Interviewer: The target is a polymerase nucleotidyl transferase domain-containing protein from Thermofilaceae: MHSSEKLKDSAEVLRRLSRVVEDPELLEGLCAIIADLVEAFRPLSVVVAGSLARGRFVKGVSDVDLLVVVERVRDEDRFHLRAVGSTDVEITVVGLDELVEAVGRGNQFYRECLDGVEVYGELLPELRRRAGLHS

The starting nanobody, numbered sequentially along its chain, is: EVQLVESGGGLVQTGDSLRLSCAASGSTSSIYMRAWFRQAPGKQRELVARVLDDGRTNYADFAKVRFTISRDTAKQTVYLQMSSLRPEDTAVYYCAVKGPLGRYWGQGTQVTVSS

Computed backbone of the complex, before any changes:
Amino acid sequence: MHSSEKLKDSAEVLRRLSRVVEDPELLEGLCAIIADLVEAFRPLSVVVAGSLARGRFVKGVSDVDLLVVVERVRDEDRFHLRAVGSTDVEITVVGLDELVEAVGRGNQFYRECLDGVEVYGELLPELRRRAGLHS
Amino acid sequence: EVQLVESGGGLVQTGDSLRLSCAASGSTSSIYMRAWFRQAPGKQRELVARVLDDGRTNYADFAKVRFTISRDTAKQTVYLQMSSLRPEDTAVYYCAVKGPLGRYWGQGTQVTVSS
């Protein structure tokens, strides 16, 4: 990936993430983690979910959930645990079709993730539509 | 609020089996992920296995063959069946659950596998 594209991606991630993250250390750390995920997985979308997306984040208590949507995922890539200071960052990597199918069958974990905030990519509105998330 | 009560840890010998249990109580209806993690002395905490609310599971590579996560939805209990235990499985095993308000941890249960 060109350095110019990385800078544009990073600036856009920062802009979107700053809407839900007030703590500067957490913001910086999450941006770095998301940049690593973009480089490693070339995802279709990255979504911030859980208490952070709902405005219920409590520093020292809450963790951060990231959903990484890819075209296809290898089994060894499906779950990662990272951290920013004392805050755990739980990362779920899921295939697009797999995600849509699981939400359609009532998977509450992915449904909660799709109520989150998309910080990379432009896919979340379409994912919600395909998944029927108005039910 | 969710409370977790872990049980089943102990001292066993190489090759033994052991079943860990974690009963959840409180506001459990919205729990959508249940998991076991472990932490050996001087090492980072690592996922052993997790199960999602639709039954999907993910396992660490070391656990795929020898360990099985399962749950009893009616009892709000998650299990970890461990077989063919080895000294390198010695660790504190933590139950974790996740819902809309975040993640909850148990206090951990010690598993010690002697040679």
């Amino acid at each position: 990936m060109h350095s110019s594209e990385k800078l544009k991606d990073s600036a856009e991630v920062l802009r979107r993430l700053s809407r839900v993250v007030e703590d500067p250390e957490l913001l910086e750390g999450l941006c770095a983690i998301i940049a690593d995920l973009v480089e490693a997985f070339r995802p279709l979308s990255v979504v911030v979910a859980g208490s952070l997306a709902r405005g219920r984040f409590v520093k020292g208590v809450s963790d951060v959930d990231l959903l990484v949507v890819v075209e296809r995922v290898r089994d060894e890539d499906r779950f990662h645990l990272r951290a920013v200071g004392s805050t755990d960052v739980e990362i779920t990597v899921v295939g697009l079709d797999e995600l849509v199918e699981a939400v359609g069958r009532g998977n509450q974990f992915y449904r909660e993730c799709l109520d989150g905030v998309e910080v990379y990519g432009e896919l979340l509105p379409e994912l919600r539509r395909r998944a029927g998330l108005h039910s | 609020e969710v409370q977790l009560v872990e049980s089943g840890g102990g001292l066993v010998q190489t090759g033994d089996s052991l079943r860990l249990s974690c009963a959840a109580s409180g506001s459990t209806s919205s729990i959508y992920m249940r998991a076991w993690f472990r932490q050996a002395p001087g090492k980072q905490r690592e996922l052993v296995a997790r199960v999602l609310d639709d039954g999907r599971t993910n396992y660490a590579d070391f656990a795929k063959v020898r360990f099985t996560i399962s749950r009893d939805t009616a009892k709000q209990t998650v299990y970890l069946q461990m077989s063919s235990l080895r000294p390198e499985d010695t660790a504190v095993y933590y139950c974790a659950v996740k819902g809309p308000l975040g993640r909850y941890w148990g206090q951990g249960t010690q598993v010690t596998v002697s040679s």

Designer: All structures and effects here come from computation, not experiment.

Interviewer: Take M to L at position 33 and D to H at position 53. In CDR1, M33 grazes target E90; in CDR2, D53 rests against target N107 and Q108, hydrogen-bonding to the Q108 backbone. True or false: this binds less tightly than the starting reference.

Designer: True, predicted binding is far weaker. No reliable pose emerges, and either mutation could be responsible.

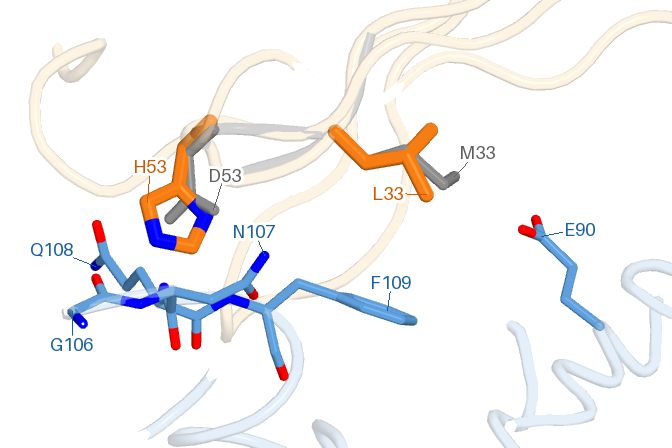
M to L at position 33 and D to H at position 53, overlaid on the earlier pose near E90 and Q108, with old side chains gray, new ones orange and target residues blue. Only one of the repeated predictions is pictured each time, with dashes for its possible hydrogen bonds; some don't hold up in repeat predictions, and the text doesn't count them.

Interviewer: Rank N to F at position 58 against the reference. This CDR2 asparagine has no consistent target contact.

Designer: The reference is predicted to bind far more strongly. The variant finds no clear placement, which the contacts don't explain.

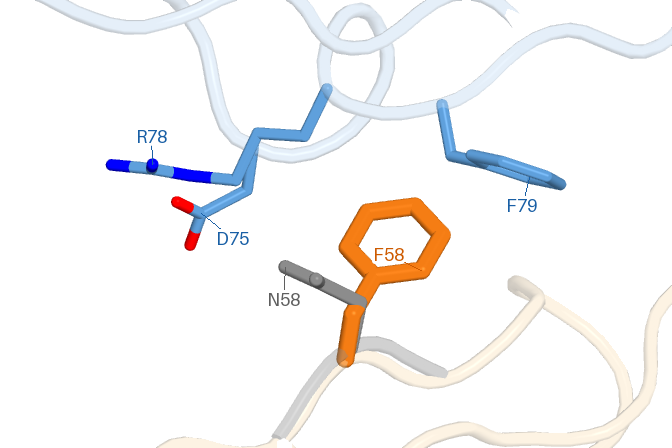
N to F at position 58, overlaid on the earlier pose near target R78 and F79.

Interviewer: In CDR3, K98 forms salt bridges with target D63, D65 and E90, and L101 leans on target R56. Do K to T at position 98 and L to I at position 101 destabilize the association?

Designer: Yes, greatly, in the prediction, leaving no dependable pose. Losing a positive charge beside that acidic patch is a plausible cause, though untested alone here.

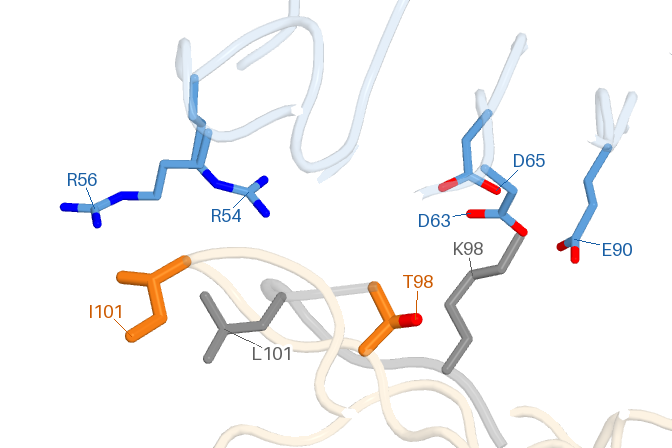
K to T at position 98 and L to I at position 101, with target R56, D63, D65 and E90.

Interviewer: What's the verdict on R to K at position 50 with R to N at position 56? In CDR2, R50 touches target F79 and hydrogen-bonds to T92, while binder R56 pairs with target E98.

Designer: Unfavorable: much weaker predicted binding and an uncertain pose. Keeping the charge at 50 isn't enough in this combination.

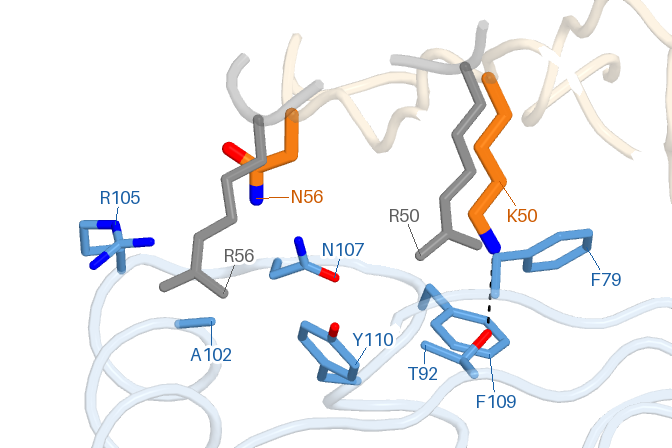
R to K at position 50 and R to N at position 56, near target F79 and T92.

Interviewer: Consider Y to K at position 32 and R to S at position 56. CDR1's Y32 lies against target Q108, F109 and E112; binder R56 bridges to target E98. True or false: binding weakens.

Designer: True, as modelled. K32 forms a salt bridge with target E112, and S56 merely brushes target N107. The new charge pair may not repay the lost ring packing and E98 bridge.

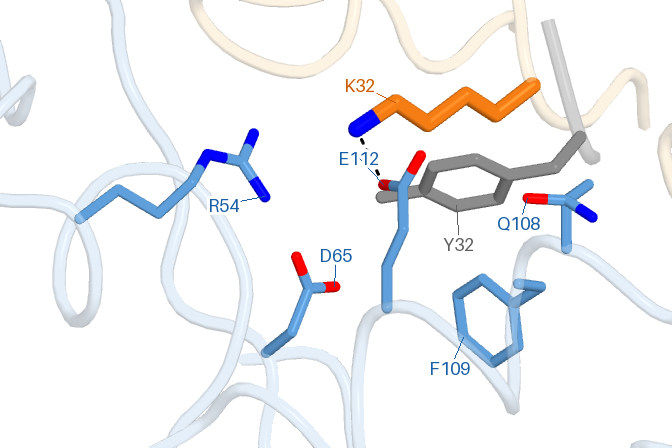
Y to K at position 32, with target Q108, F109 and E112.

Interviewer: Rank D to N at position 53 plus N to E at position 58. D53 holds the target's Q108 backbone; N58 has no regular partner.

Designer: The reference wins by a wide predicted margin. Without a trustworthy pose, the two mutations can't be disentangled.

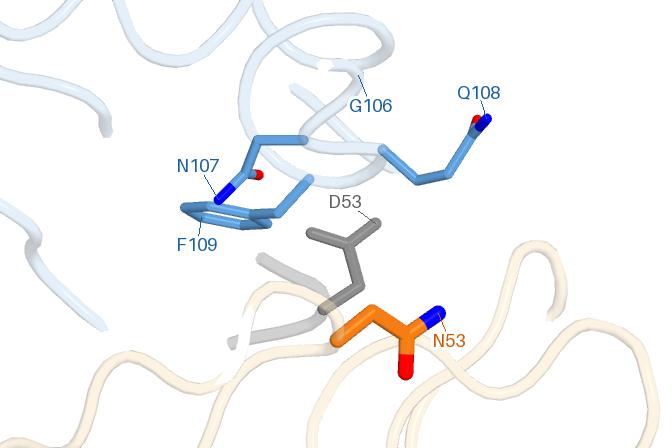
D to N at position 53, with target N107 and Q108.

Interviewer: Do R to S at position 56 and L to D at position 101 make the association less stable? The old residues contact target E98 and target R56, respectively.

Designer: No, it is predicted to be more stable, and this becomes the reference. S56 skims target N107, and D101 skims target R54. Elsewhere, binder F37 meets target L81, and binder D54 gains a salt bridge to target R105. An acid may suit the arginines near 101, but neither mutation is isolated.

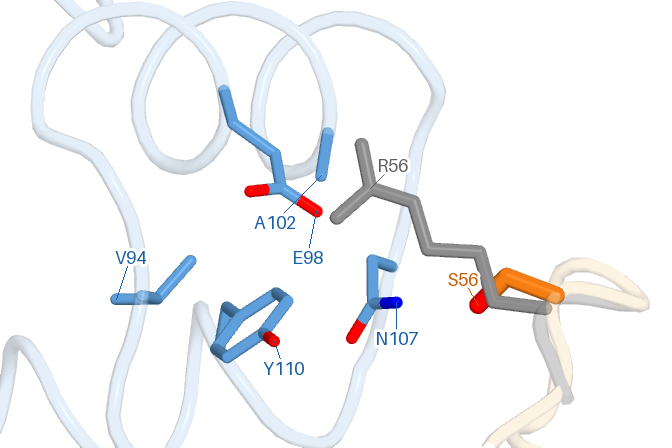
R to S at position 56, with target E98 and N107.

Interviewer: What's the verdict on R to L at position 50 with N to E at position 58? R50 hydrogen-bonds to target T92, and N58 now grazes target R78.

Designer: Unfavorable: far weaker computed binding, with no settled pose. Leucine cannot supply that hydrogen bond, though E58 may also contribute.

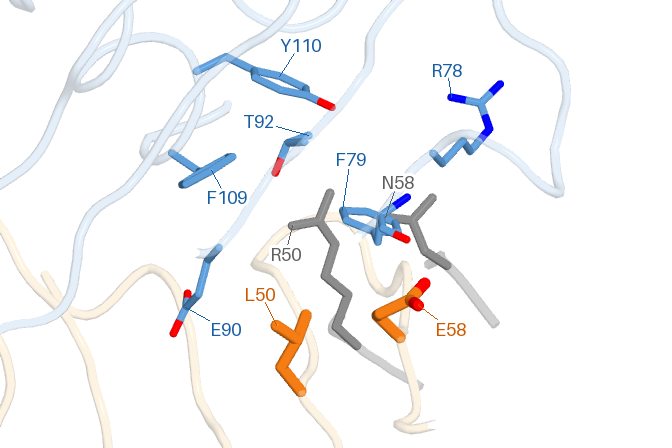
R to L at position 50 and N to E at position 58, near target R78 and T92.

Interviewer: Take R to M at position 50 and S to G at position 56, which contact target T92 and, lightly, N107. True or false: binding is less tight.

Designer: True, much less in the prediction, and the pose is unresolved. Methionine is long but lacks arginine's polar tip, and glycine may loosen the loop.

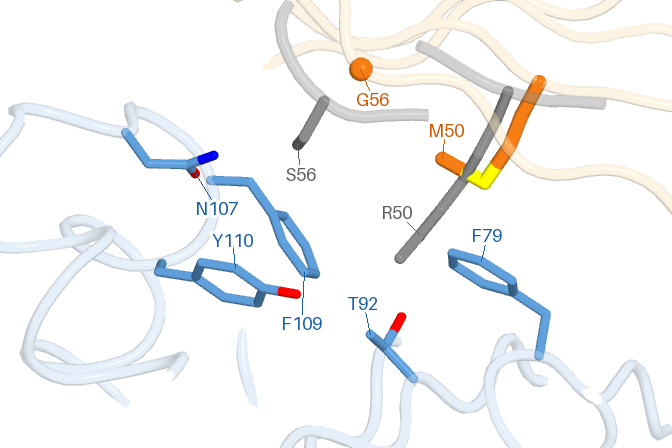
R to M at position 50 and S to G at position 56, near target T92 and N107.

Interviewer: Rank D to Y at position 53 alone, where aspartate sits against target N107 and Q108.

Designer: The reference appears far stronger. The variant has no convincing pose; a bulky ring probably fits poorly so near the target backbone.

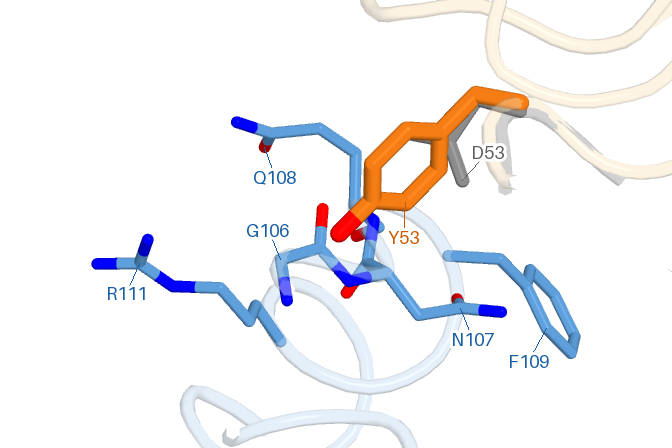
D to Y at position 53, overlaid on the earlier pose near target N107 and Q108.

Interviewer: Do M to Y at position 33 and G to R at position 102 destabilize the association? M33 hardly reaches target E90, and CDR3's G102 has no lasting contact.

Designer: No, predicted stability rises, and both carry forward. Y33 hydrogen-bonds to target E90 and packs against it and F109, while R102 rests on target V61. Binder D101 gains a salt bridge to target R54, though F37 leaves target L81. Tyrosine plausibly suits a site that is both acidic and aromatic, but the credit is shared.

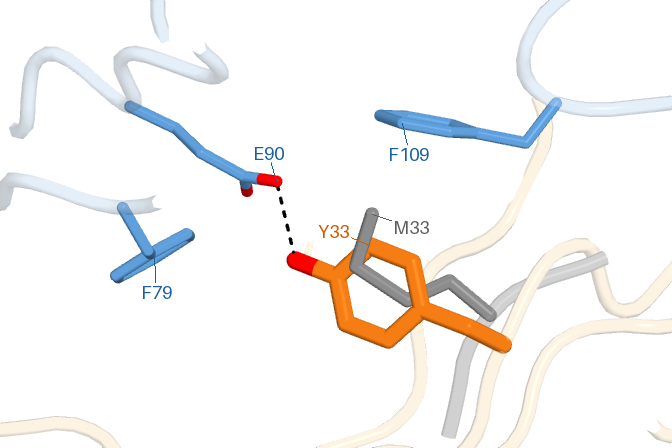
M to Y at position 33, with target F79, E90 and F109.

Interviewer: What's the verdict on D to S at position 53 with D to L at position 101? D53 bonds to the target's Q108 backbone; D101 has a backbone hydrogen bond to target S51 and salt bridges to target R54 and R56.

Designer: Indifferent: no real predicted change, so the reference stays. S53 keeps the backbone bond, while L101 only brushes target S51, R56, S62 and D63. Neither charge seems essential, unless opposing effects cancel.

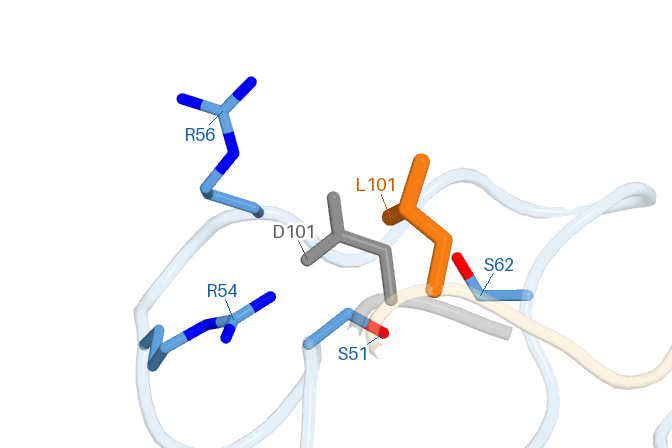
D to L at position 101, with target S51, R54 and R56.

Interviewer: Take Y to N at position 32 and Y to I at position 33. Both rings touch target F109; Y32 also covers Q108 and E112, and Y33 bonds to E90. True or false: binding weakens.

Designer: True, sharply, as computed. N32 hydrogen-bonds to target E112 and I33 still meets F109, but the smaller side chains probably cover too little surface, and the E90 bond is gone.

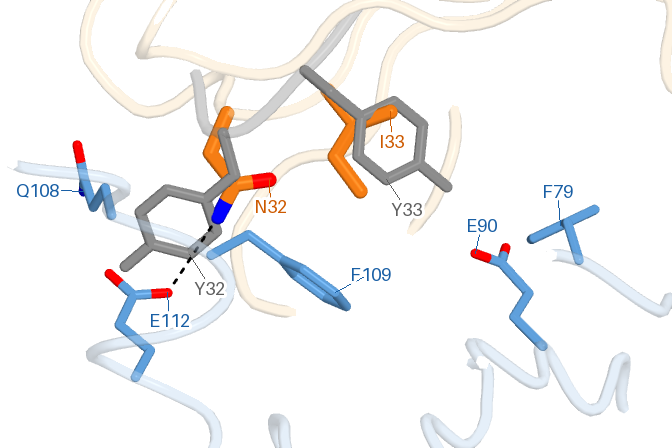
Y to N at position 32 and Y to I at position 33, with target E90, F109 and E112.

Interviewer: Rank L to F at position 52, a CDR2 residue nestled against target F109 and Y110.

Designer: The variant appears far stronger and becomes the reference. F52 keeps those contacts and reaches target N107. Binder D53 adds a hydrogen bond to target Q108, while D101 loses its bridge to target R56. The larger ring likely fills this aromatic patch better.

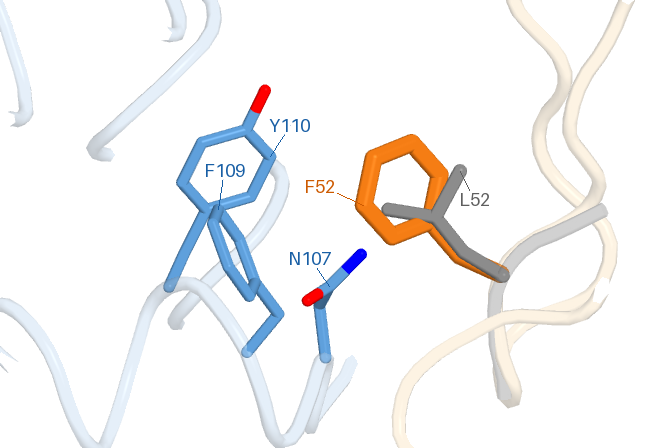
L to F at position 52, with target N107, F109 and Y110.

Interviewer: Do Y to D at position 32 and R to F at position 50 lower stability? Y32 covers target Q108, F109 and E112; R50 touches target F79, bonds to T92 and now bridges to E90.

Designer: Yes, predicted stability falls steeply. D32 touches target F109 but sits near the like-charged E112, and F50 keeps only target F79. Repulsion and lost polar contacts probably both matter.

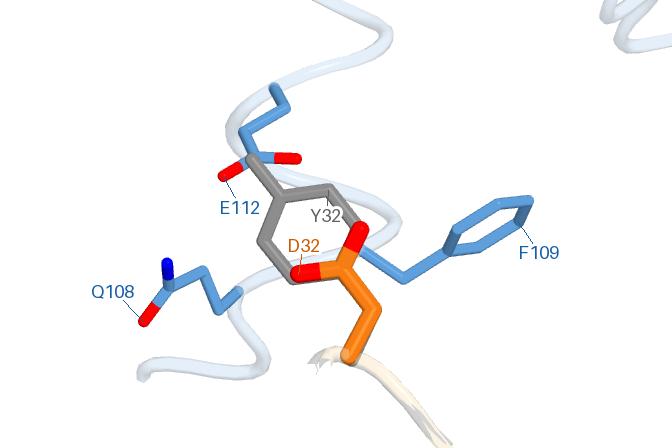
Y to D at position 32, with target Q108, F109 and E112.

Interviewer: What's the verdict on K to E at position 98, the lysine bridging target D63, D65 and E90?

Designer: Unfavorable: weaker predicted binding. E98 of the binder lies close to target D65 and E90, likely turning attraction into repulsion.

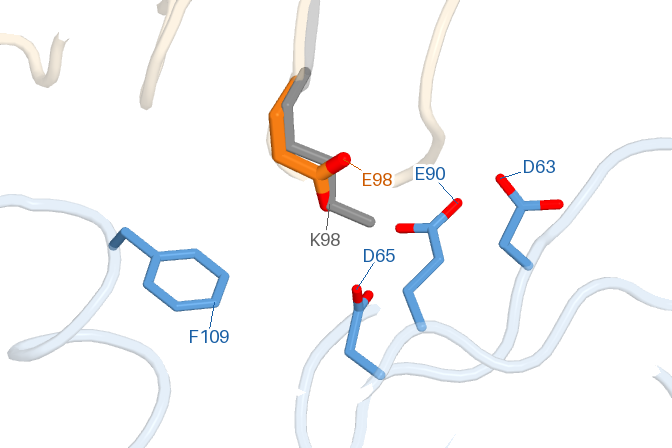
K to E at position 98, with target D63, D65 and E90.

Interviewer: Which design is best overall, and what does this target want?

Designer: The best carries Y33, F52, S56, D101 and R102, and is predicted to bind far better than the start: EVQLVESGGGLVQTGDSLRLSCAASGSTSSIYYRAWFRQAPGKQRELVARVFDDGSTNYADFAKVRFTISRDTAKQTVYLQMSSLRPEDTAVYYCAVKGPDRRYWGQGTQVTVSS

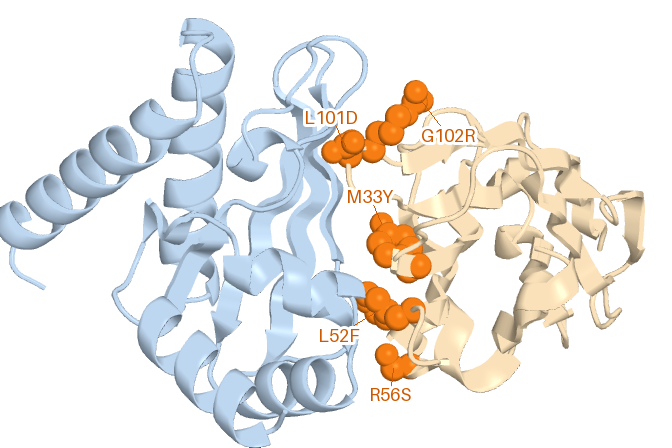
The final complex, target pale blue and binder pale orange, with changed side chains as orange spheres.

Designer: The predictions favor aromatic rings at binder positions 32, 33 and 52 around target F109, with phenylalanine at 52 the clearest single gain. They favor positive K98 and R103 facing the target's acidic patch of D63, D65, D88 and E90. They also favor R50, which reaches target F79, E90 and T92; every design replacing it fares much worse, though always with a second mutation.

Position 53 seems to suit aspartate or serine bonding to the target's Q108 backbone, while 101 tolerates aspartate or leucine. The predictions argue against bulky rings at 53 or 58, acids at 32 or 98, and giving up the tyrosines at 32 and 33.